Designing a minibinder for an Aquisalimonas mercuric ion binding protein

The target is the mercuric ion binding protein from Aquisalimonas.

Target sequence: MKTFTTNAVLATLIGLSWAAAAQGAERTVTLEVEGMTCVTCPYMVEQSLKGVDGVVDASASMETGTAEVTFDDKRAEVEALTSATANAGFPSRVHE

Starting binder: DSYEIYTIRYTEYDPERKTRLISDITLIRQTRDGVTTYRIKIGALYTDKDGNRLHMMAQYIFDENGNLEKFYFNAFYEPQ

Modelled complex:
């Protein structure tokens, strides 16, 4: 009796279902961010973005003056992202 | 439009406590659409012996007459 073959098939199907659902909910945008001129400024921008409901990840770069934001587009809108950075003292706009 | 920026950075390492402070002061004079503003940004990053980091930033925004229009302060603790 070879029972391990059945278990492998079930695990594979469950894993694929979750991965597909997660990918369909996320969107990534790039923001052009003004004023990241201090040693801790990129971290401040990242934290302001991560405070927005629906944001999955945020990564800011002082070298490029940009932040890459991954978010659930059914829970967050781009306007909430740019408002969050502006309220932290970092005006931003969407990079086309 | 114009954008003038000047930054001074200070770094201190305490070899006995194995801690590091990086701080900077940035002065910004910006003119946009005929309106001039002045900004002072003070950033600080403190790293303890275990690699945990405390991030601090203050920002002062003045109009062209020297009146304070806005003040920002944020601090975040980042564990290793």

Every structure and binding outcome here is a computed prediction, not a measurement.

Step 1. Q: What does Y60R do, on the binder's fourth strand? A: Predicted binding improves, and this becomes the template. Neither tyrosine nor arginine holds a steady contact with the target. Binder T26 gains a hydrogen bond to target T37, so the benefit may be indirect.

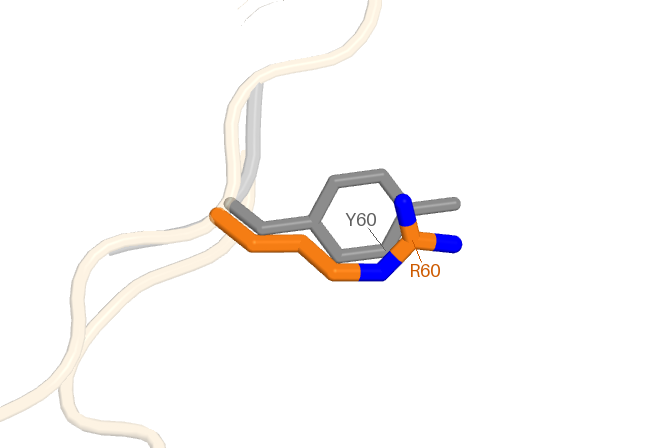
Y60R, with the old side chain gray and the new one orange; target residues, blue in these close-ups, are too distant to appear. Throughout, dashed lines are the polar contacts of just the one model drawn; the text counts only contacts that most of the models share.

Step 2. Q: How does I5E fare on the first strand? A: The modelled interaction gets weaker, so the template stays. Isoleucine rests against target T37, while glutamate only grazes it. Nearby, binder T26 settles against T37, Q30 hydrogen-bonds to target E34, and Q59 shifts its backbone bond from target G89 to A88. Any of these changes might contribute.

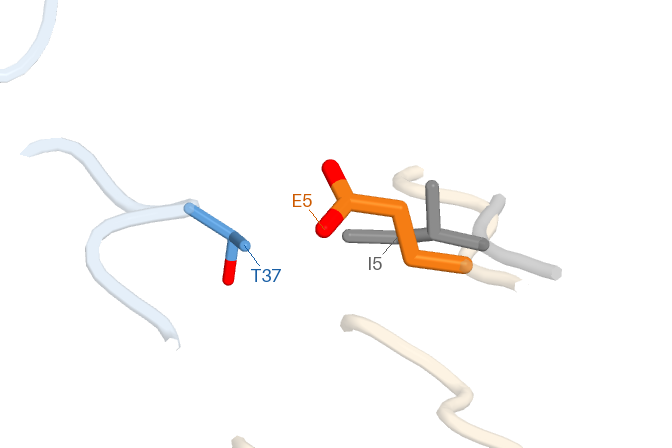
I5E beside target T37.

Step 3. Q: And L45D, on the third strand? A: It is inferior by the score and is dropped. Both side chains lie against target V39, but a charged carboxylate is probably a poor partner for nonpolar valine. Binder K41 also gains contact with target C38, and the T26 hydrogen bond disappears.

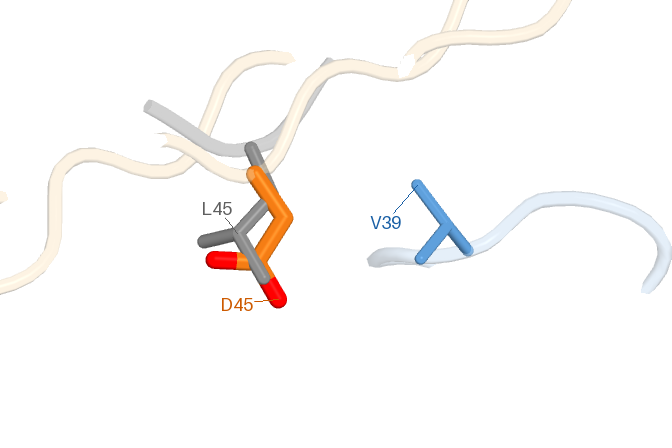
L45D beside target V39.

Step 4. Q: What happens with the charge reversal E78K, on the fifth strand? A: Predicted binding is reduced, and E78 stays. Lysine leans on target Y43 just as glutamate does, so the contacts don't explain the loss.

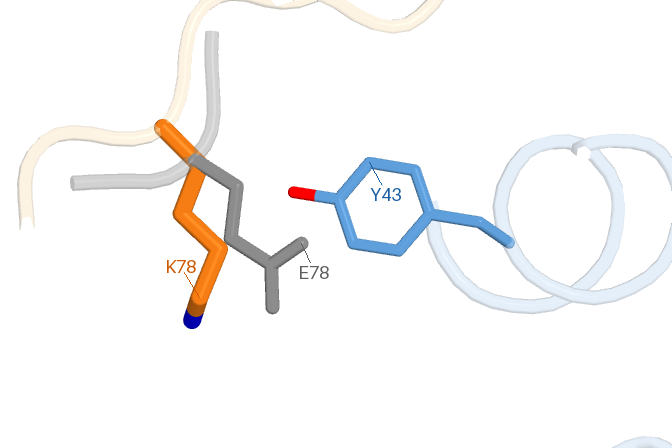
E78K beside target Y43.

Step 5. Q: What about N74F, on the same strand? A: The score rates it inferior, leaving the template as it is. Asparagine touches target M44, and phenylalanine reaches A88 as well. Binder K41 meets target C38, while the T26 bond is lost. Despite its added contact, the ring may be too bulky here.

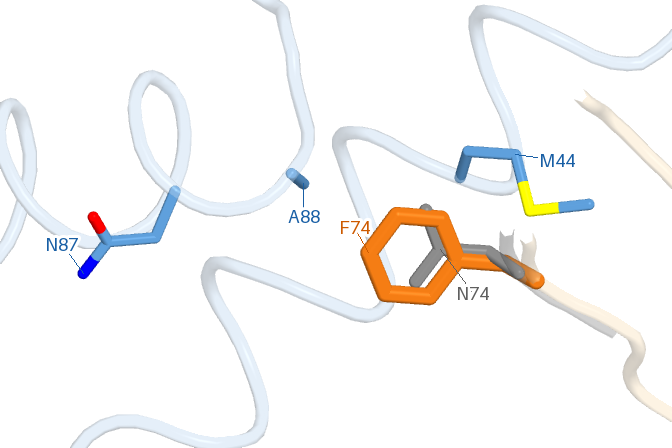
N74F with target M44, N87 and A88.

Step 6. Q: How does A44V play out on the third strand? A: Predicted binding is essentially unchanged, so it isn't kept. Alanine and valine both merely brush target T40. The T26 bond vanishes here too, suggesting that its loss alone costs little.

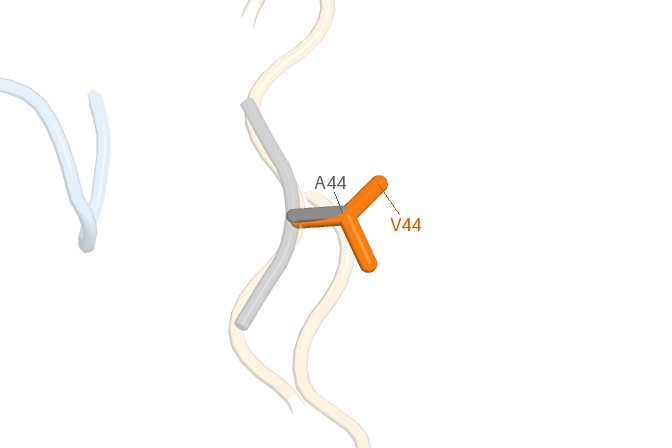
A44V, with no target residue near enough to draw.

Step 7. Q: What comes of D24N, on the second strand? A: The modelled interaction gets much weaker, and D24 stays. Both residues sit against target C38 and hydrogen-bond to the backbone of V39. Only the T26 bond goes, as in step 6. The charge may be what matters, since a carboxylate generally accepts a backbone NH bond more strongly than a neutral amide does.

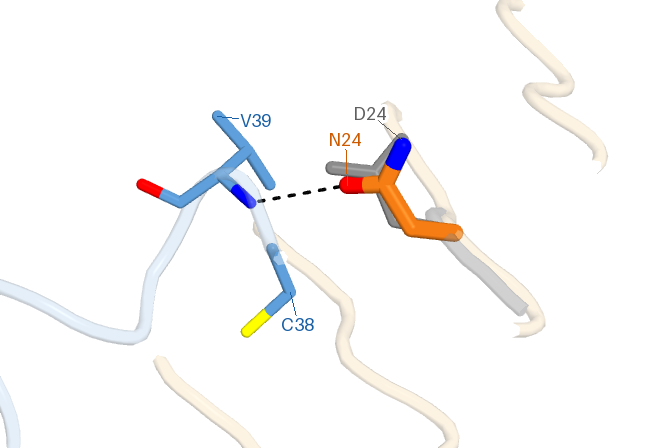
D24N with target C38 and V39.

Step 8. Q: What is the effect of A44E? A: The score is about level, and the template stands. Glutamate skims target T40 as alanine does, so this binder position seems too peripheral for the added charge to matter.

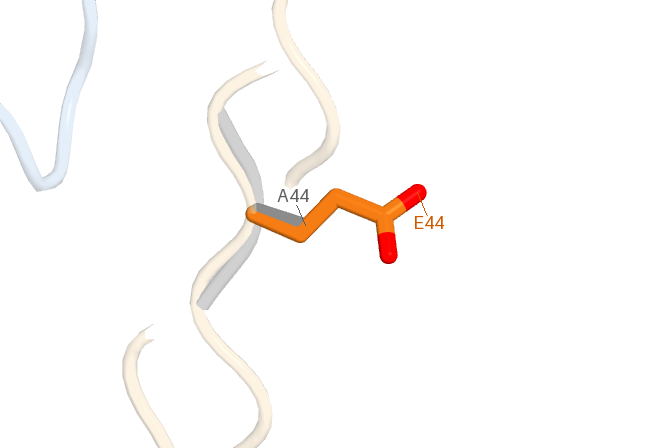
A44E, with no target residue within drawing range.

Step 9. Q: What does R32M+K41D+Q59L+Y72L do, across the second to fifth strands? A: It is far inferior by the score and is discarded. In the template, R32 forms a salt bridge with target E34, and K41 hydrogen-bonds to target T37 and the G35 backbone. Q59 bonds to the backbone of target G89, and Y72 covers N87, A88 and G89. The variant has no reliable modelled pose. Losing so many polar groups may be responsible, but no single mutation can be blamed.

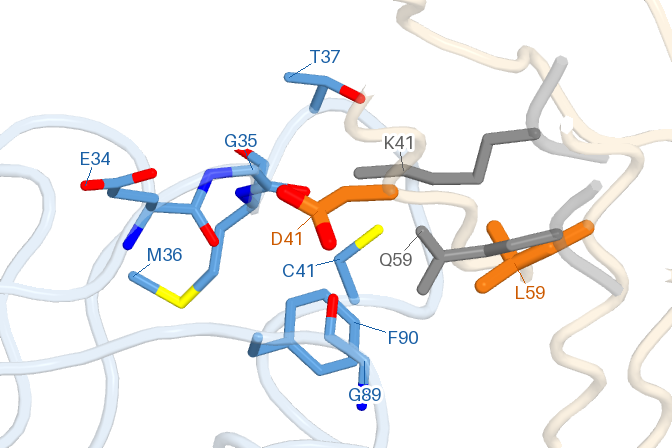
K41D and Q59L laid onto the template's pose, near target E34, G35, T37, G89 and F90.

Step 10. Q: And K41A+H55N+F76M+E78Y, on the third to fifth strands? A: Predicted binding is greatly reduced, so none is kept. Besides K41's bonds, this alters the residues around target Y43. Binder H55 touches it and hydrogen-bonds to target T40, F76 spans target Y43, M44 and Q47, and E78 flanks Y43. The variant cannot be placed with confidence, and the individual effects cannot be separated.

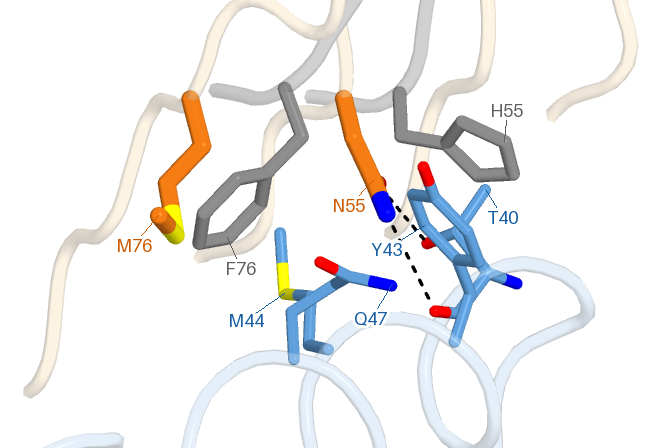
H55N and F76M with target T40, Y43, M44 and Q47.

Step 11. Q: How does K41I fare, on the third strand? A: The modelled interaction gets stronger, giving a new template. Lysine's hydrogen bonds to target G35 and T37 give way to isoleucine nestling against G35 and C38, and binder T26 now rests on T37 too. A branched nonpolar group may fit this loop well while avoiding the cost of partly burying a charge.

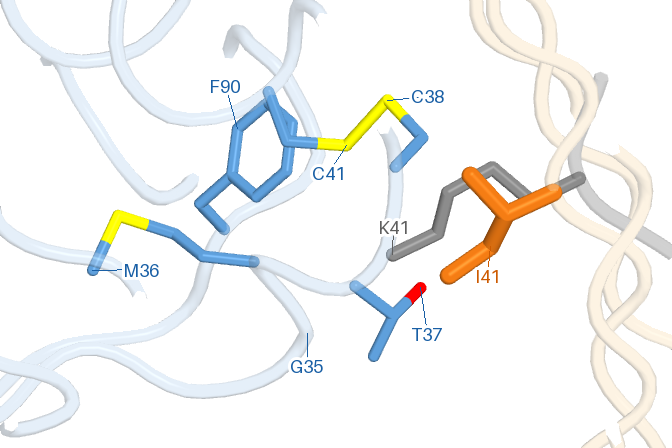
K41I with target G35, M36, T37, C38, C41 and F90.

Step 12. Q: What about I5E+T19I+S23A+L27N, on the first and second strands? A: The combination is superior by the score and becomes the template. Position 5 again loosens its hold on target T37, and the other positions have no steady target contact before or after. Binder I41 loses target C38, and N74 eases away from target M44. These contacts don't explain the gain. No mutation can take individual credit, particularly as I5E alone lowers predicted binding in step 2.

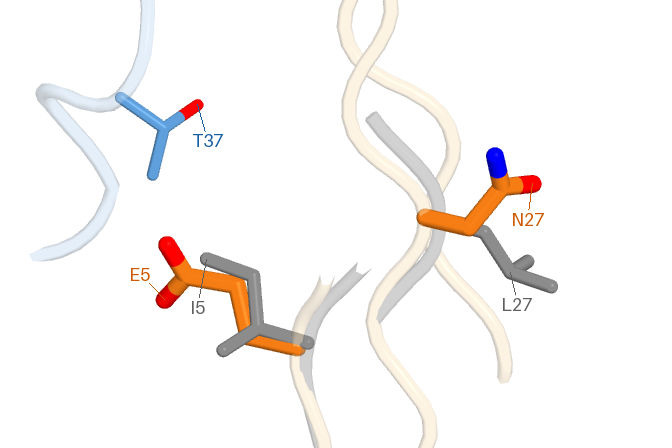
I5E and L27N near target T37, with the old binder laid onto the new pose.

Step 13. Q: What does D33Y do, in a binder loop? A: Predicted binding holds about steady, and D33 stays. Neither residue engages the target consistently. Binder N74 regains target M44, to no evident benefit.

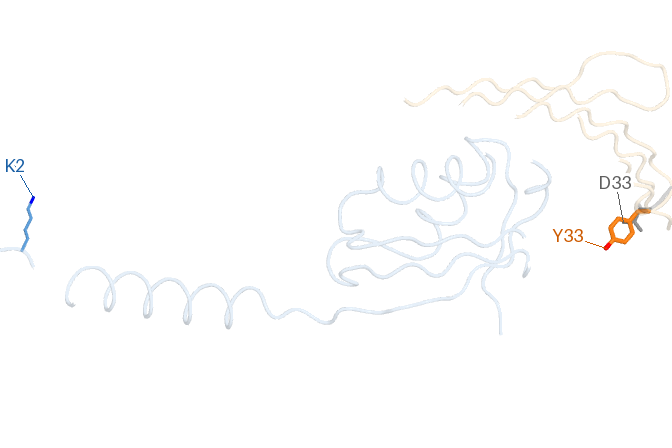
D33Y near target K2.

Step 14. Q: How does L45G turn out? A: The modelled interaction weakens, so leucine remains. Glycine has no side chain to cover target V39 and makes only glancing contact with V39 and T40. Binder R39 also loses a hydrogen bond to the backbone of target G89. Together with L45D, this suggests that the position needs nonpolar bulk.

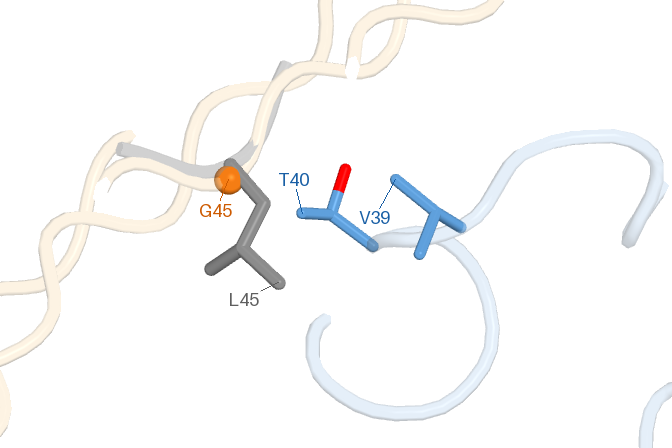
L45G with target V39 and T40.

Step 15. Q: What follows from R9E, on the first strand? A: The score hardly moves, and the template is unchanged. Arginine's faint contact with target V39 disappears, as do the hydrogen bonds from binder R39 to target G89 and from H55 to target T40. In exchange, I41 regains target C38, L45 reaches T40, and the backbone of binder M56 bonds to T40. The gains and losses may cancel.

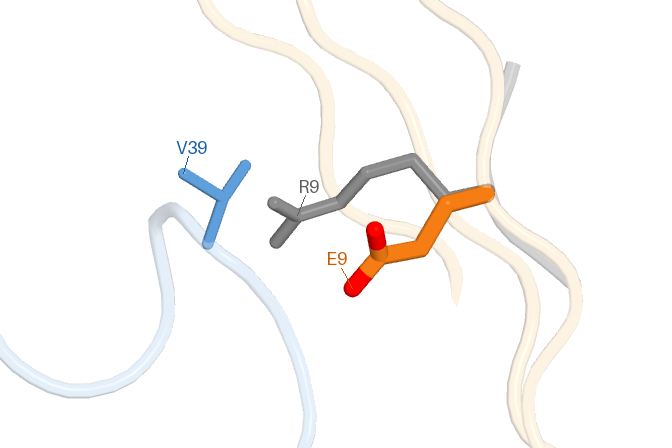
R9E near target V39.

Step 16. Q: And N74D? A: Predicted binding is about the same, so it isn't adopted. Asparagine and aspartate both only graze target M44. Aspartate keeps the original size, which fits the idea that bulk is the trouble with N74F.

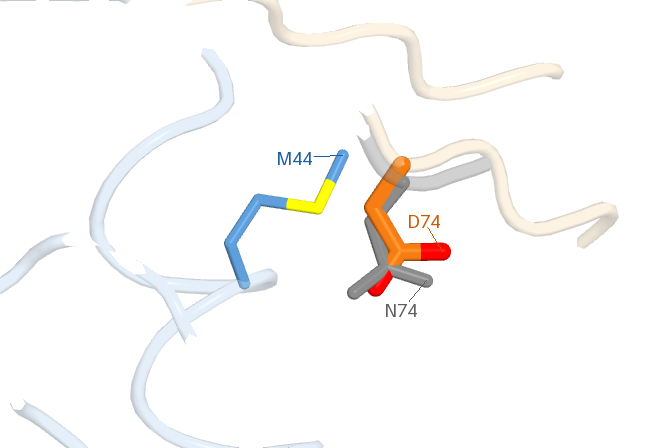
N74D beside target M44.

Step 17. Q: What is the result of R32I, on the second strand? A: It is roughly equal by the score, and R32 stays. The salt bridge to target E34 is lost with nothing in its place. That pairing apparently adds little, as is common when salt bridges are exposed to water.

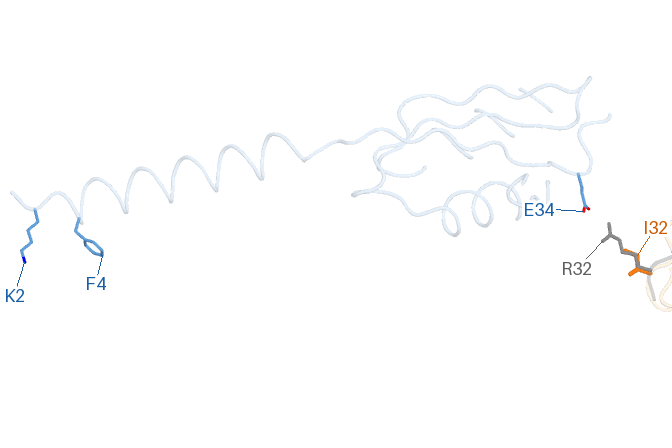
R32I with target K2, F4 and E34.

Step 18. Q: How does F76M fare alone, on the fifth strand? A: The modelled interaction is about as strong as before, and the template stands. Methionine covers target Y43, M44 and Q47 as phenylalanine does, and binder N74 regains M44. A flexible nonpolar chain seems able to replace the ring.

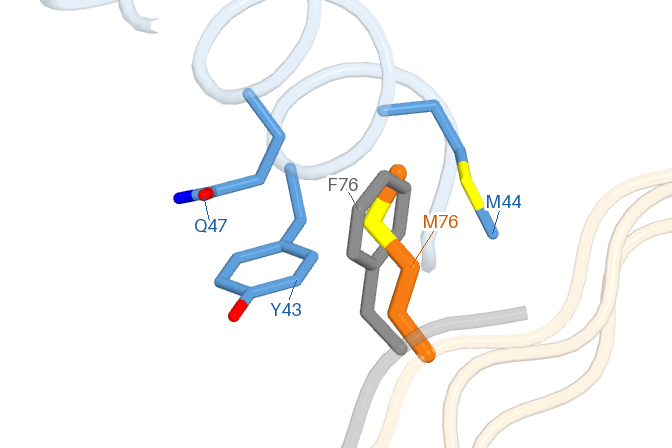
F76M with target Y43, M44 and Q47.

The best design is the template from step 12, which carries I5E+T19I+S23A+L27N+K41I+Y60R. It has a confidently modelled interface and is far superior to the starting binder by the score.

Final binder: DSYEEYTIRYTEYDPERKIRLIADITNIRQTRDGVTTYRIIIGALYTDKDGNRLHMMAQRIFDENGNLEKFYFNAFYEPQ

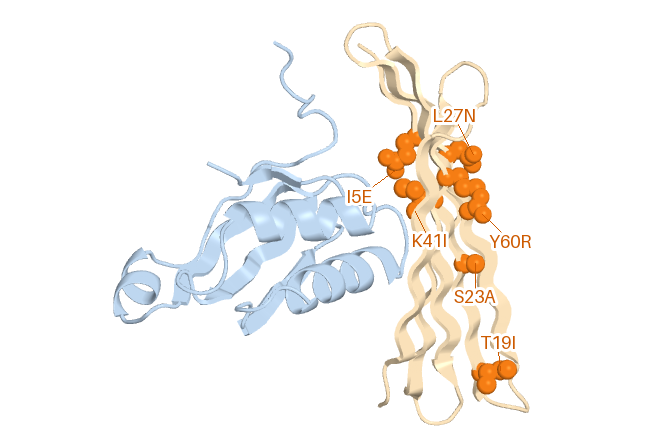
The final complex, with the target pale blue, the binder pale orange and the side chains that differ from the start as orange spheres.

So what does this target want? Along its loop from G35 to V39, the predictions favor a mix of polar bonds and nonpolar cover. Binder position 24 should be an aspartate, bonded to the backbone of target V39. Leucine at binder position 45 covers that valine alongside I22, and isoleucine is preferred to lysine at position 41, against target G35. Binder T26 bonds to target T37, though that bond appears dispensable.

On the target helix bearing Y43 and M44, the predictions favor a large nonpolar side chain at binder position 76, either phenylalanine or methionine. They also prefer glutamate over lysine at 78 and a compact residue at 74. Binder H55 meets target T40 and Y43, M57 lies on target M44 and F90, and R39, Q59 and Y72 hold the region around target G89. None of these is mutated alone, so their ideal side chains remain open.

Binder positions 9, 32, 33 and 44 tolerate the substitutions tried. The predictions argue against asparagine at 24, aspartate or glycine at 45, phenylalanine at 74, lysine at 78, and replacing several interface residues at once.